The target is the Restriction system protein Mrr-like N-terminal domain-containing protein from Alphaproteobacteria.

Target sequence: MALRDDLVPIVRDGLKALGGSATIKELAKHIYIHHEKALKASGDDYYIWQYEMRWAAQQLVDRGELTKKPRGTWRLL

Starting nanobody (VHH), numbered sequentially along the chain: QVQLQESGGGLVQPGGSLRLSCAASGSVSSIYSMGWYRQPPGKQREWVATITSSGITAYADSVKGRFAISRDNAKNTVYLQMNDLKPEDTAVYYCNAYLRRGDSWGQGTQVTVSS

All structures and changes in binding described here are computed predictions, and none has been checked by measurement.

The first variant changes T to A at position 57 and Y to F at position 98 of the binder, and is predicted to bind more tightly than the starting design. In CDR3, Y98 lies against the target's V8, P9, R12, L60, R63 and E65, with hydrogen bonds to the last two. F98 keeps most of this packing but loses E65 and both bonds, and binder G102 loses its backbone bond to target R63. In CDR2, position 57 only grazes target H35 either way, while T50 gains packing against target D13. Neither mutation can be credited alone, and both carry forward into the parent, the best design so far.

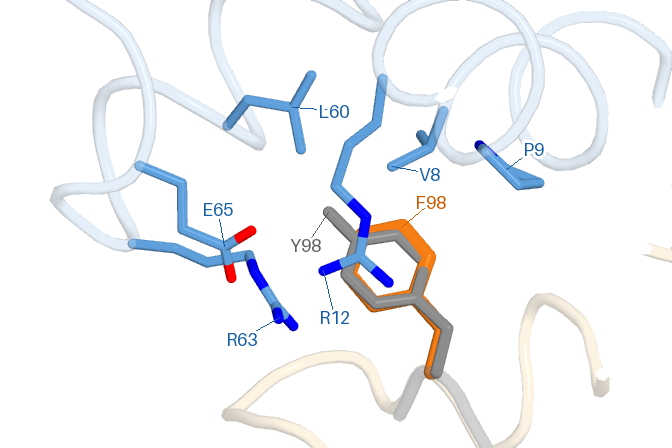
Y to F at position 98, with the old side chain gray, the new one orange, and target V8, P9, R12, L60, R63 and E65 blue. The close-ups each come from a single predicted structure, whose polar contacts are dashed; the text counts only contacts that most of the models share.

With F back to Y at position 98 and D to E at position 103, predicted affinity rises. The hydrogen bonds of Y98 and G102 return. Binder D103 forms salt bridges with target R12 and R63 but sits near the like-charged target E65, whereas E103 makes no lasting contact. The restored bonds and reduced repulsion may outweigh the lost bridges. This variant becomes the parent, differing from the start by A57 and E103.

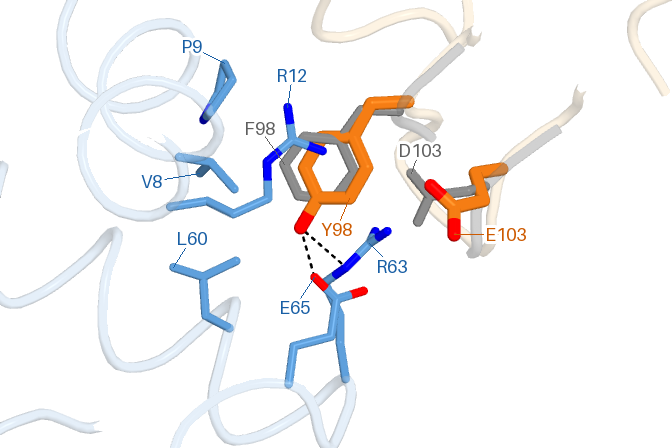
F to Y at position 98 and D to E at position 103, with target residues including R12, R63 and E65.

Changing I to V at position 31 and Y to R at position 32 makes predicted affinity fall steeply. In the parent's CDR1, I31 only skims target M1, but Y32 rests on the target helix at D5, V8 and P9. The variant cannot be placed reliably, so its contacts are unknown. A flexible, charged arginine may be a poor substitute for a ring over valine and proline.

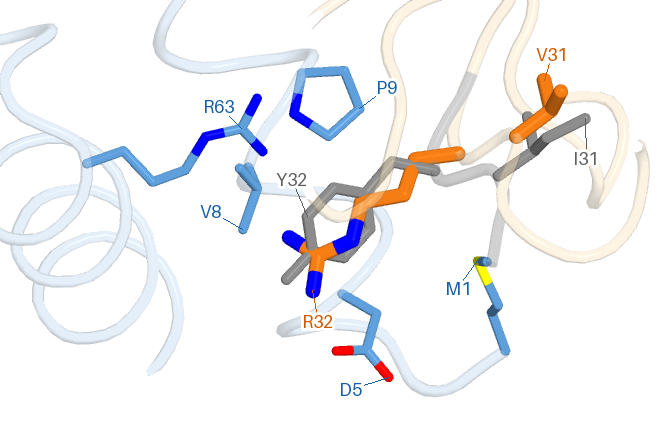
Y to R at position 32 and I to V at position 31, beside target M1, D5, V8, P9 and R63.

A variant with S to T at position 54 and Y to D at position 98 ranks far worse than the parent. Binder S54 normally hydrogen-bonds to target D6, and Y98 spans target P9, R12, L60, R63 and E65. No dependable complex emerges. Aspartate removes the ring and would bring a negative charge near target E65, a plausible cause, although the extra methyl at position 54 may also matter.

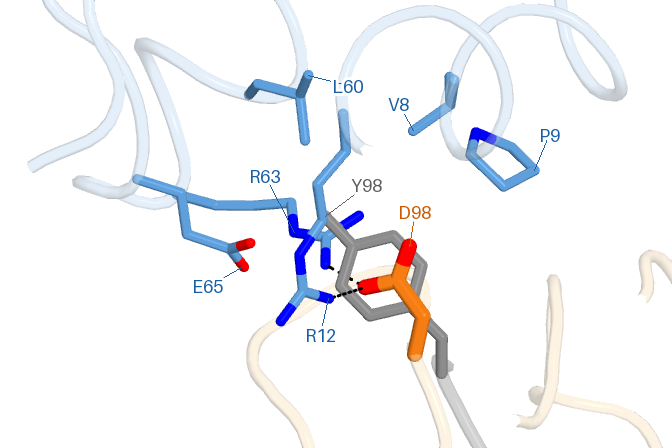
Y to D at position 98, among target V8, P9, R12, L60, R63 and E65.

Pairing A to L at position 58 with Y to E at position 98 gives much lower predicted affinity. The parent's A58 makes only glancing contact with target H35, and the variant's binding mode is uncertain. Glutamate reaches farther than aspartate, but it probably shares the same drawbacks: no flat face for target P9 and L60, and the same charge as target E65.

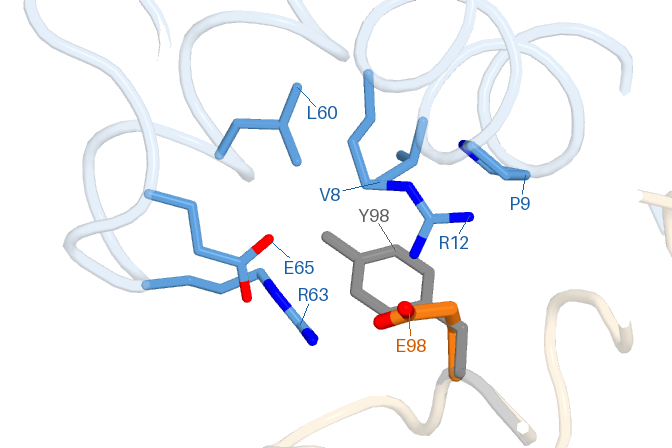
Y to E at position 98, laid onto the parent's pose, with target residues including P9, L60 and E65.

The combination of Y to R at position 32 and G to L at position 102 is predicted to bind far more weakly. It alters both the ring covering target D5, V8 and P9 and the glycine whose backbone bonds to target R63, and no reliable arrangement is found. Arginine at position 32 is again a suspect, but leucine could also restrict a CDR3 conformation that glycine allows.

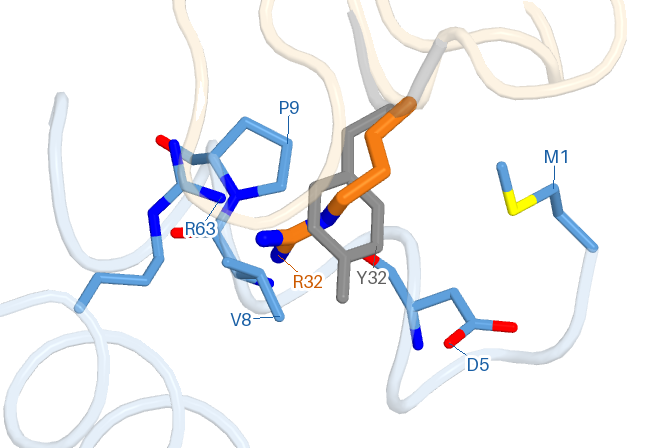
Y to R at position 32, overlaid on the parent's pose near target M1, D5, V8, P9 and R63.

Mutating A to F at position 58 and L to M at position 99 yields a variant that scores far below the parent. Where alanine hardly reaches target H35, F58 lies against target I10, D13 and H35. M99 keeps the backbone bond to target R63, and binder E103 gains a salt bridge with target R12. These contacts do not explain the loss, and they show that a design can touch more of the target yet rank worse.

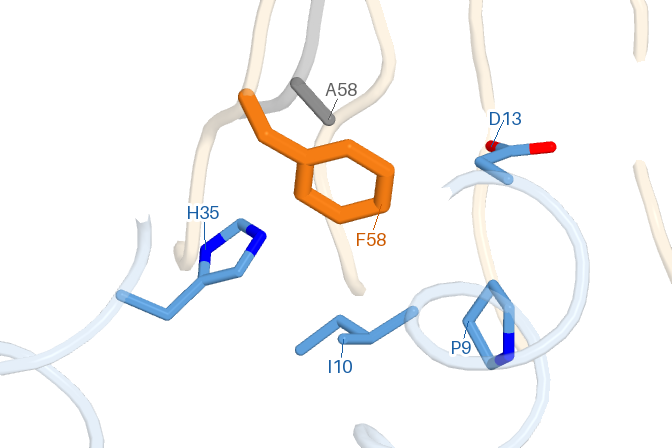
A to F at position 58, next to target P9, I10, D13 and H35.

After Y to F at position 32 and R to W at position 101, predicted affinity is much lower. F32 covers target D5, V8 and P9 as tyrosine does, and position 101 stays at the fringe of target R63. Binder E103 again gains a bridge to target R12. Nothing in the contacts accounts for the drop, which could come from the missing hydroxyl, the exchange of a charge for a bulky ring, or both.

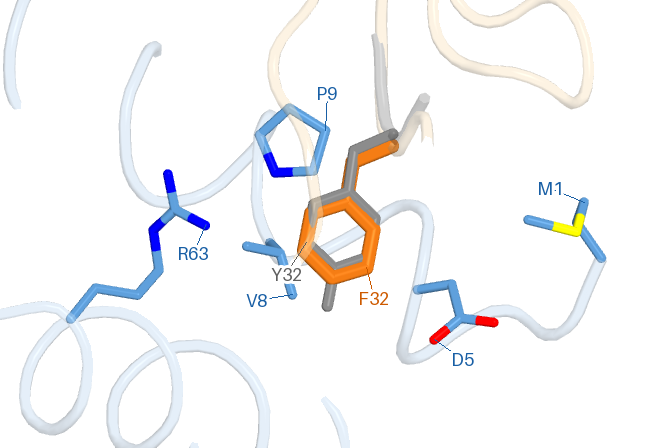
Y to F at position 32, with target M1, D5, V8, P9 and R63.

The variant carrying A to P at position 57 and Y to Q at position 98 ranks far worse. The parent's A57 is marginal to the interface, near target H35, while Y98 is central, and the new contacts cannot be assigned. Glutamine is neutral and can hydrogen-bond, so the result hints that losing the ring is costly even without an added charge. Proline may separately strain CDR2.

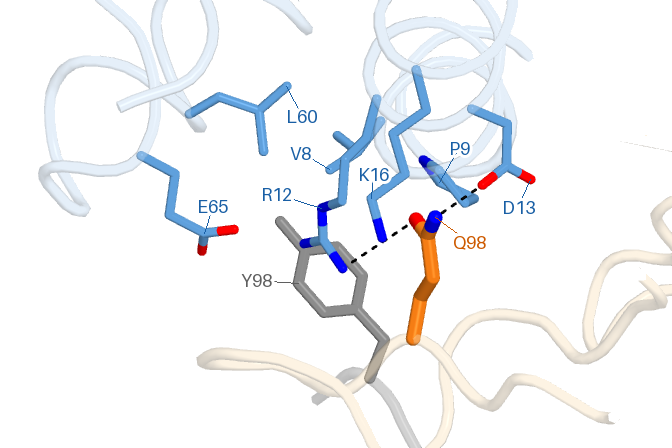
Y to Q at position 98, with target V8, P9, R12, D13, K16, L60 and E65.

With A to Y at position 57 and L to E at position 99, the binder is predicted to bind much more weakly. Position 57 still just brushes target H35, and E99 retains the backbone bond to target R63, so the contacts offer no explanation. Leucine may help shape CDR3 from within the binder, but the tyrosine could equally be responsible.

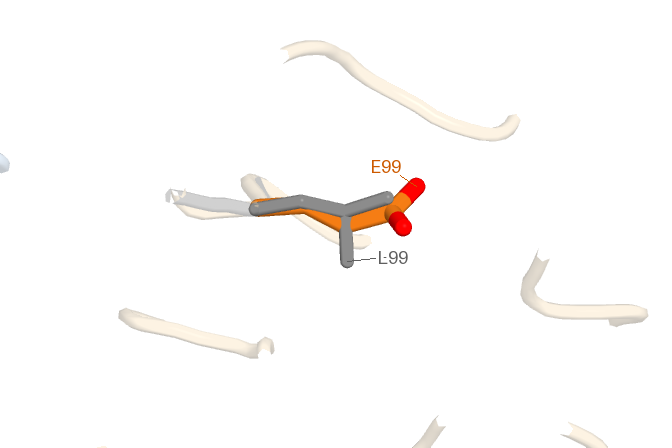
L to E at position 99, with no target residue near enough to be drawn.

Changing Y to W at position 98 together with G to N at position 102 sends predicted affinity sharply lower. Both original residues hydrogen-bond to target R63, the glycine through its backbone, and the variant has no well-defined placement. An aromatic residue at position 98 is not enough in this pairing. Tryptophan may be too large for the site, or asparagine may disturb the loop.

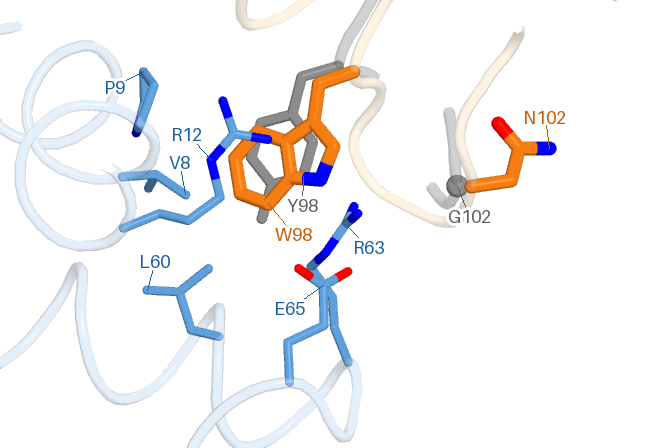
Y to W at position 98 and G to N at position 102, with target residues including L60, R63 and E65.

A variant with A to P at position 58 and Y to P at position 98 scores far below the parent. Its orientation on the target is unresolved. Proline cannot reproduce the tyrosine's reach from target P9 to R63 and E65. It also lacks a backbone NH, so either mutation could distort the strand that carries it, even though A58 itself scarcely meets the target.

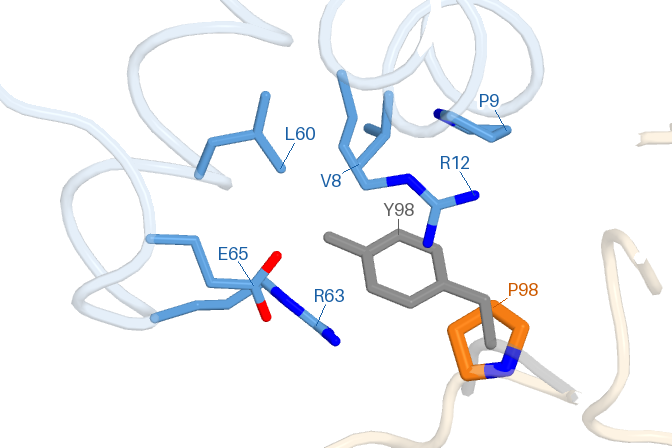
Y to P at position 98, superimposed on the parent's pose, with target residues including P9, R63 and E65.

For I to T at position 31 plus Y to D at position 32, predicted affinity falls a long way. No trustworthy complex is available to compare with the parent's. Since I31 has so little contact with target M1, position 32 is the likelier cause. Aspartate would leave target V8 and P9 less covered and put a negative charge beside target D5.

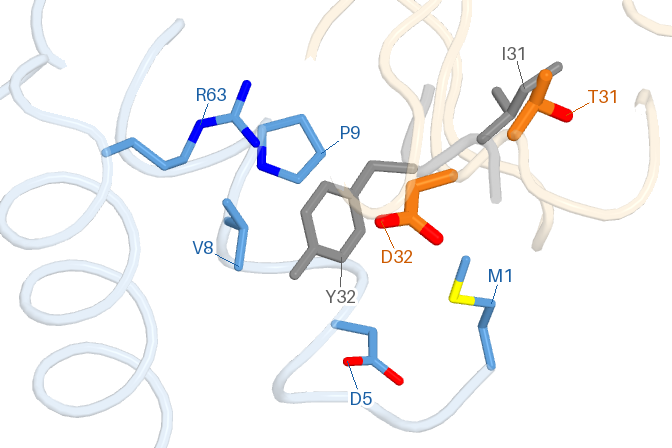
Y to D at position 32 and I to T at position 31, laid onto the parent's pose by target M1, D5, V8, P9 and R63.

The next variant combines T to K at position 52, N to E at position 96 and R to F at position 100, and ranks far worse. In the parent, T52 sits against target D6 and hydrogen-bonds to it, N96 grazes target R12, and R100 makes a salt bridge with target D5 and a backbone bond to target R63. The variant cannot be positioned with confidence. Lysine and glutamate look complementary to the nearby target charges, but lysine may not fit where threonine does, and phenylalanine cannot form the salt bridge.

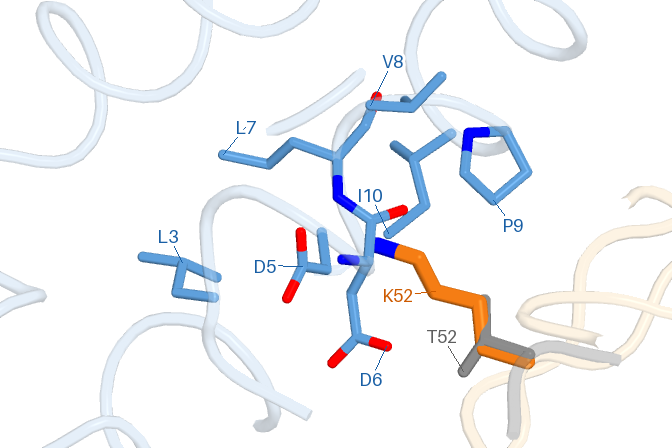
T to K at position 52, overlaid on the parent's pose, with target residues including D5, D6 and I10.

With I to D at position 31, S to K at position 53 and A to G at position 58, the variant scores above the parent. K53 lies against target M1, which serine only skims, while D31 has no persistent contact and G58 remains at the edge of target H35. The long lysine side chain may supply useful packing, though its effect is not separated from the other two. All three mutations carry forward into the new parent.

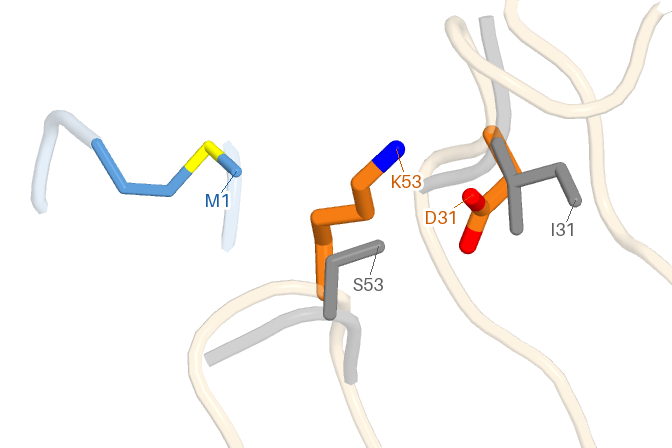
S to K at position 53 and I to D at position 31, with target M1.

Introducing Y to R at position 32 and T to E at position 50 leaves predicted affinity far lower than this parent's. Y32 covers target D5, V8 and P9, and T50 hydrogen-bonds to target D13, but the contacts of their replacements are uncertain. Beyond the loss of the ring, glutamate would set one carboxylate beside another, which probably suits target D13 less well than a small hydroxyl does.

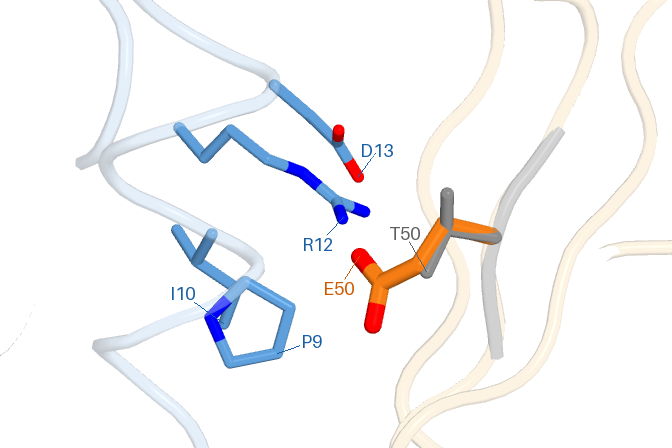
T to E at position 50, laid onto the parent's pose near target P9, I10, R12 and D13.

A variant bearing S to I at position 54, G to M at position 58 and Y to V at position 98 is predicted to bind far more weakly. It yields no convincing complex. Isoleucine lacks the hydroxyl that S54 offers target D6, and valine can match neither the reach of Y98 nor its bonds to target R63 and E65. Methionine also adds bulk near target H35, so any of the three may contribute.

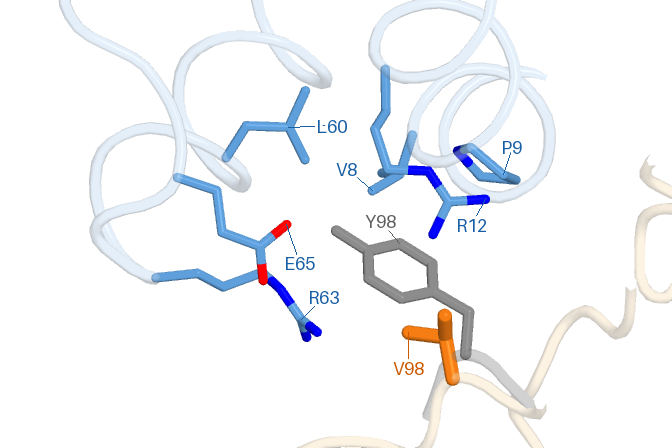
Y to V at position 98, superimposed on the parent's pose, with target residues including R12, R63 and E65.

When S to V at position 33 accompanies L to Q at position 99, predicted affinity falls sharply. The parent's S33 sits against target P9, and L99 bonds to target R63 through its backbone. The variant's placement is unreliable, but branched valine may crowd the proline. Alternatively, CDR3 may depend on the leucine, which would fit the earlier variants with methionine and glutamate there.

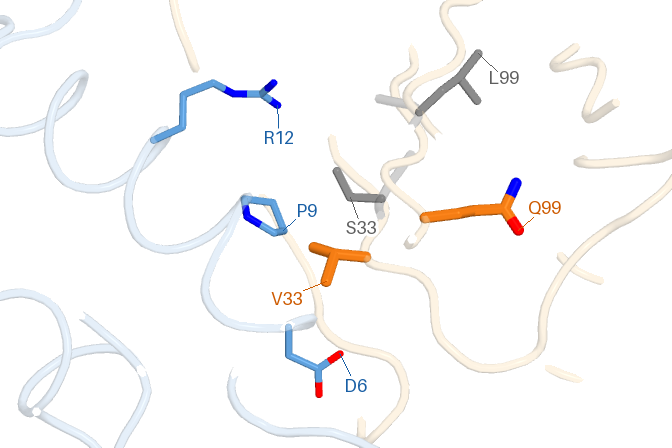
S to V at position 33 and L to Q at position 99, with target D6, P9 and R12.

Mutating G to L at position 58 and G to A at position 102 produces a variant that ranks far worse. G58 lightly touches target H35 and G102 makes a backbone bond to target R63, while the variant has no clear binding mode. Every variant that enlarges either position scores below its parent, suggesting limited room or a need for flexibility, though each includes another mutation.

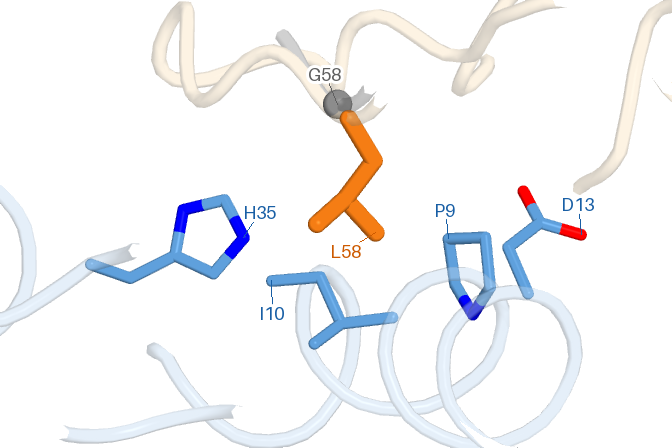
G to L at position 58, beside target P9, I10, D13 and H35.

The best design overall is the variant that introduces D31, K53 and G58 while retaining A57 and E103. It ranks far better than the starting nanobody, and its interface is predicted with confidence.

Final sequence: QVQLQESGGGLVQPGGSLRLSCAASGSVSSDYSMGWYRQPPGKQREWVATITKSGIAGYADSVKGRFAISRDNAKNTVYLQMNDLKPEDTAVYYCNAYLRRGESWGQGTQVTVSS

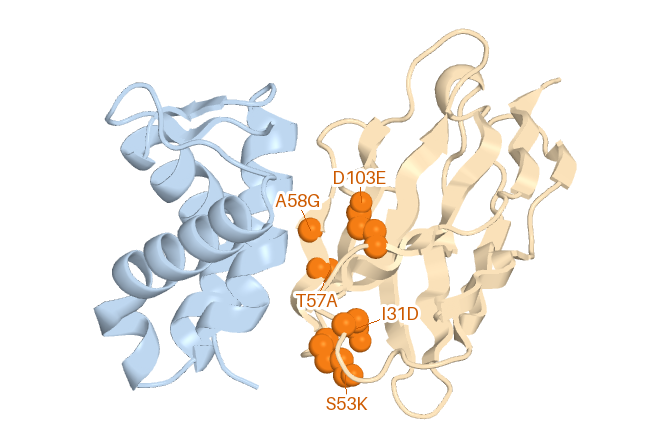
The whole final complex, with the target pale blue, the binder pale orange, and side chains that differ from the start as orange spheres.

The predictions favor a binder that sets aromatic rings on the target helix around P9. Binder Y32 covers target D5, V8 and P9, with the small S33 alongside. Binder Y98 lies against target P9 and R12 and hydrogen-bonds to target R63 and E65. Phenylalanine at position 98 appears in one improved variant, but every other replacement there, and every replacement at position 32, comes with a large predicted loss.

Along the target's acidic residues, the predictions favor short hydroxyl side chains in CDR2: T50 for target D13, and T52 and S54 for target D6. Binder I56 adds nonpolar contact with target I10 and A38, and binder K53 reaches target M1. In CDR3, the backbones of L99, R100 and G102 hold target R63, while the R100 side chain pairs with target D5. From the framework, W47 rests on target D13, and Y37 and K64 hydrogen-bond to target K16 and H34, respectively.

The retained mutations all lie around this core and leave its residues intact. The predictions disfavor removing either tyrosine ring, placing long charged residues at binder positions 50 and 52, enlarging positions 33, 58 or 102, and replacing L99. Because the mutations always come in combinations, these are patterns across variants, with the most support at positions 32 and 98.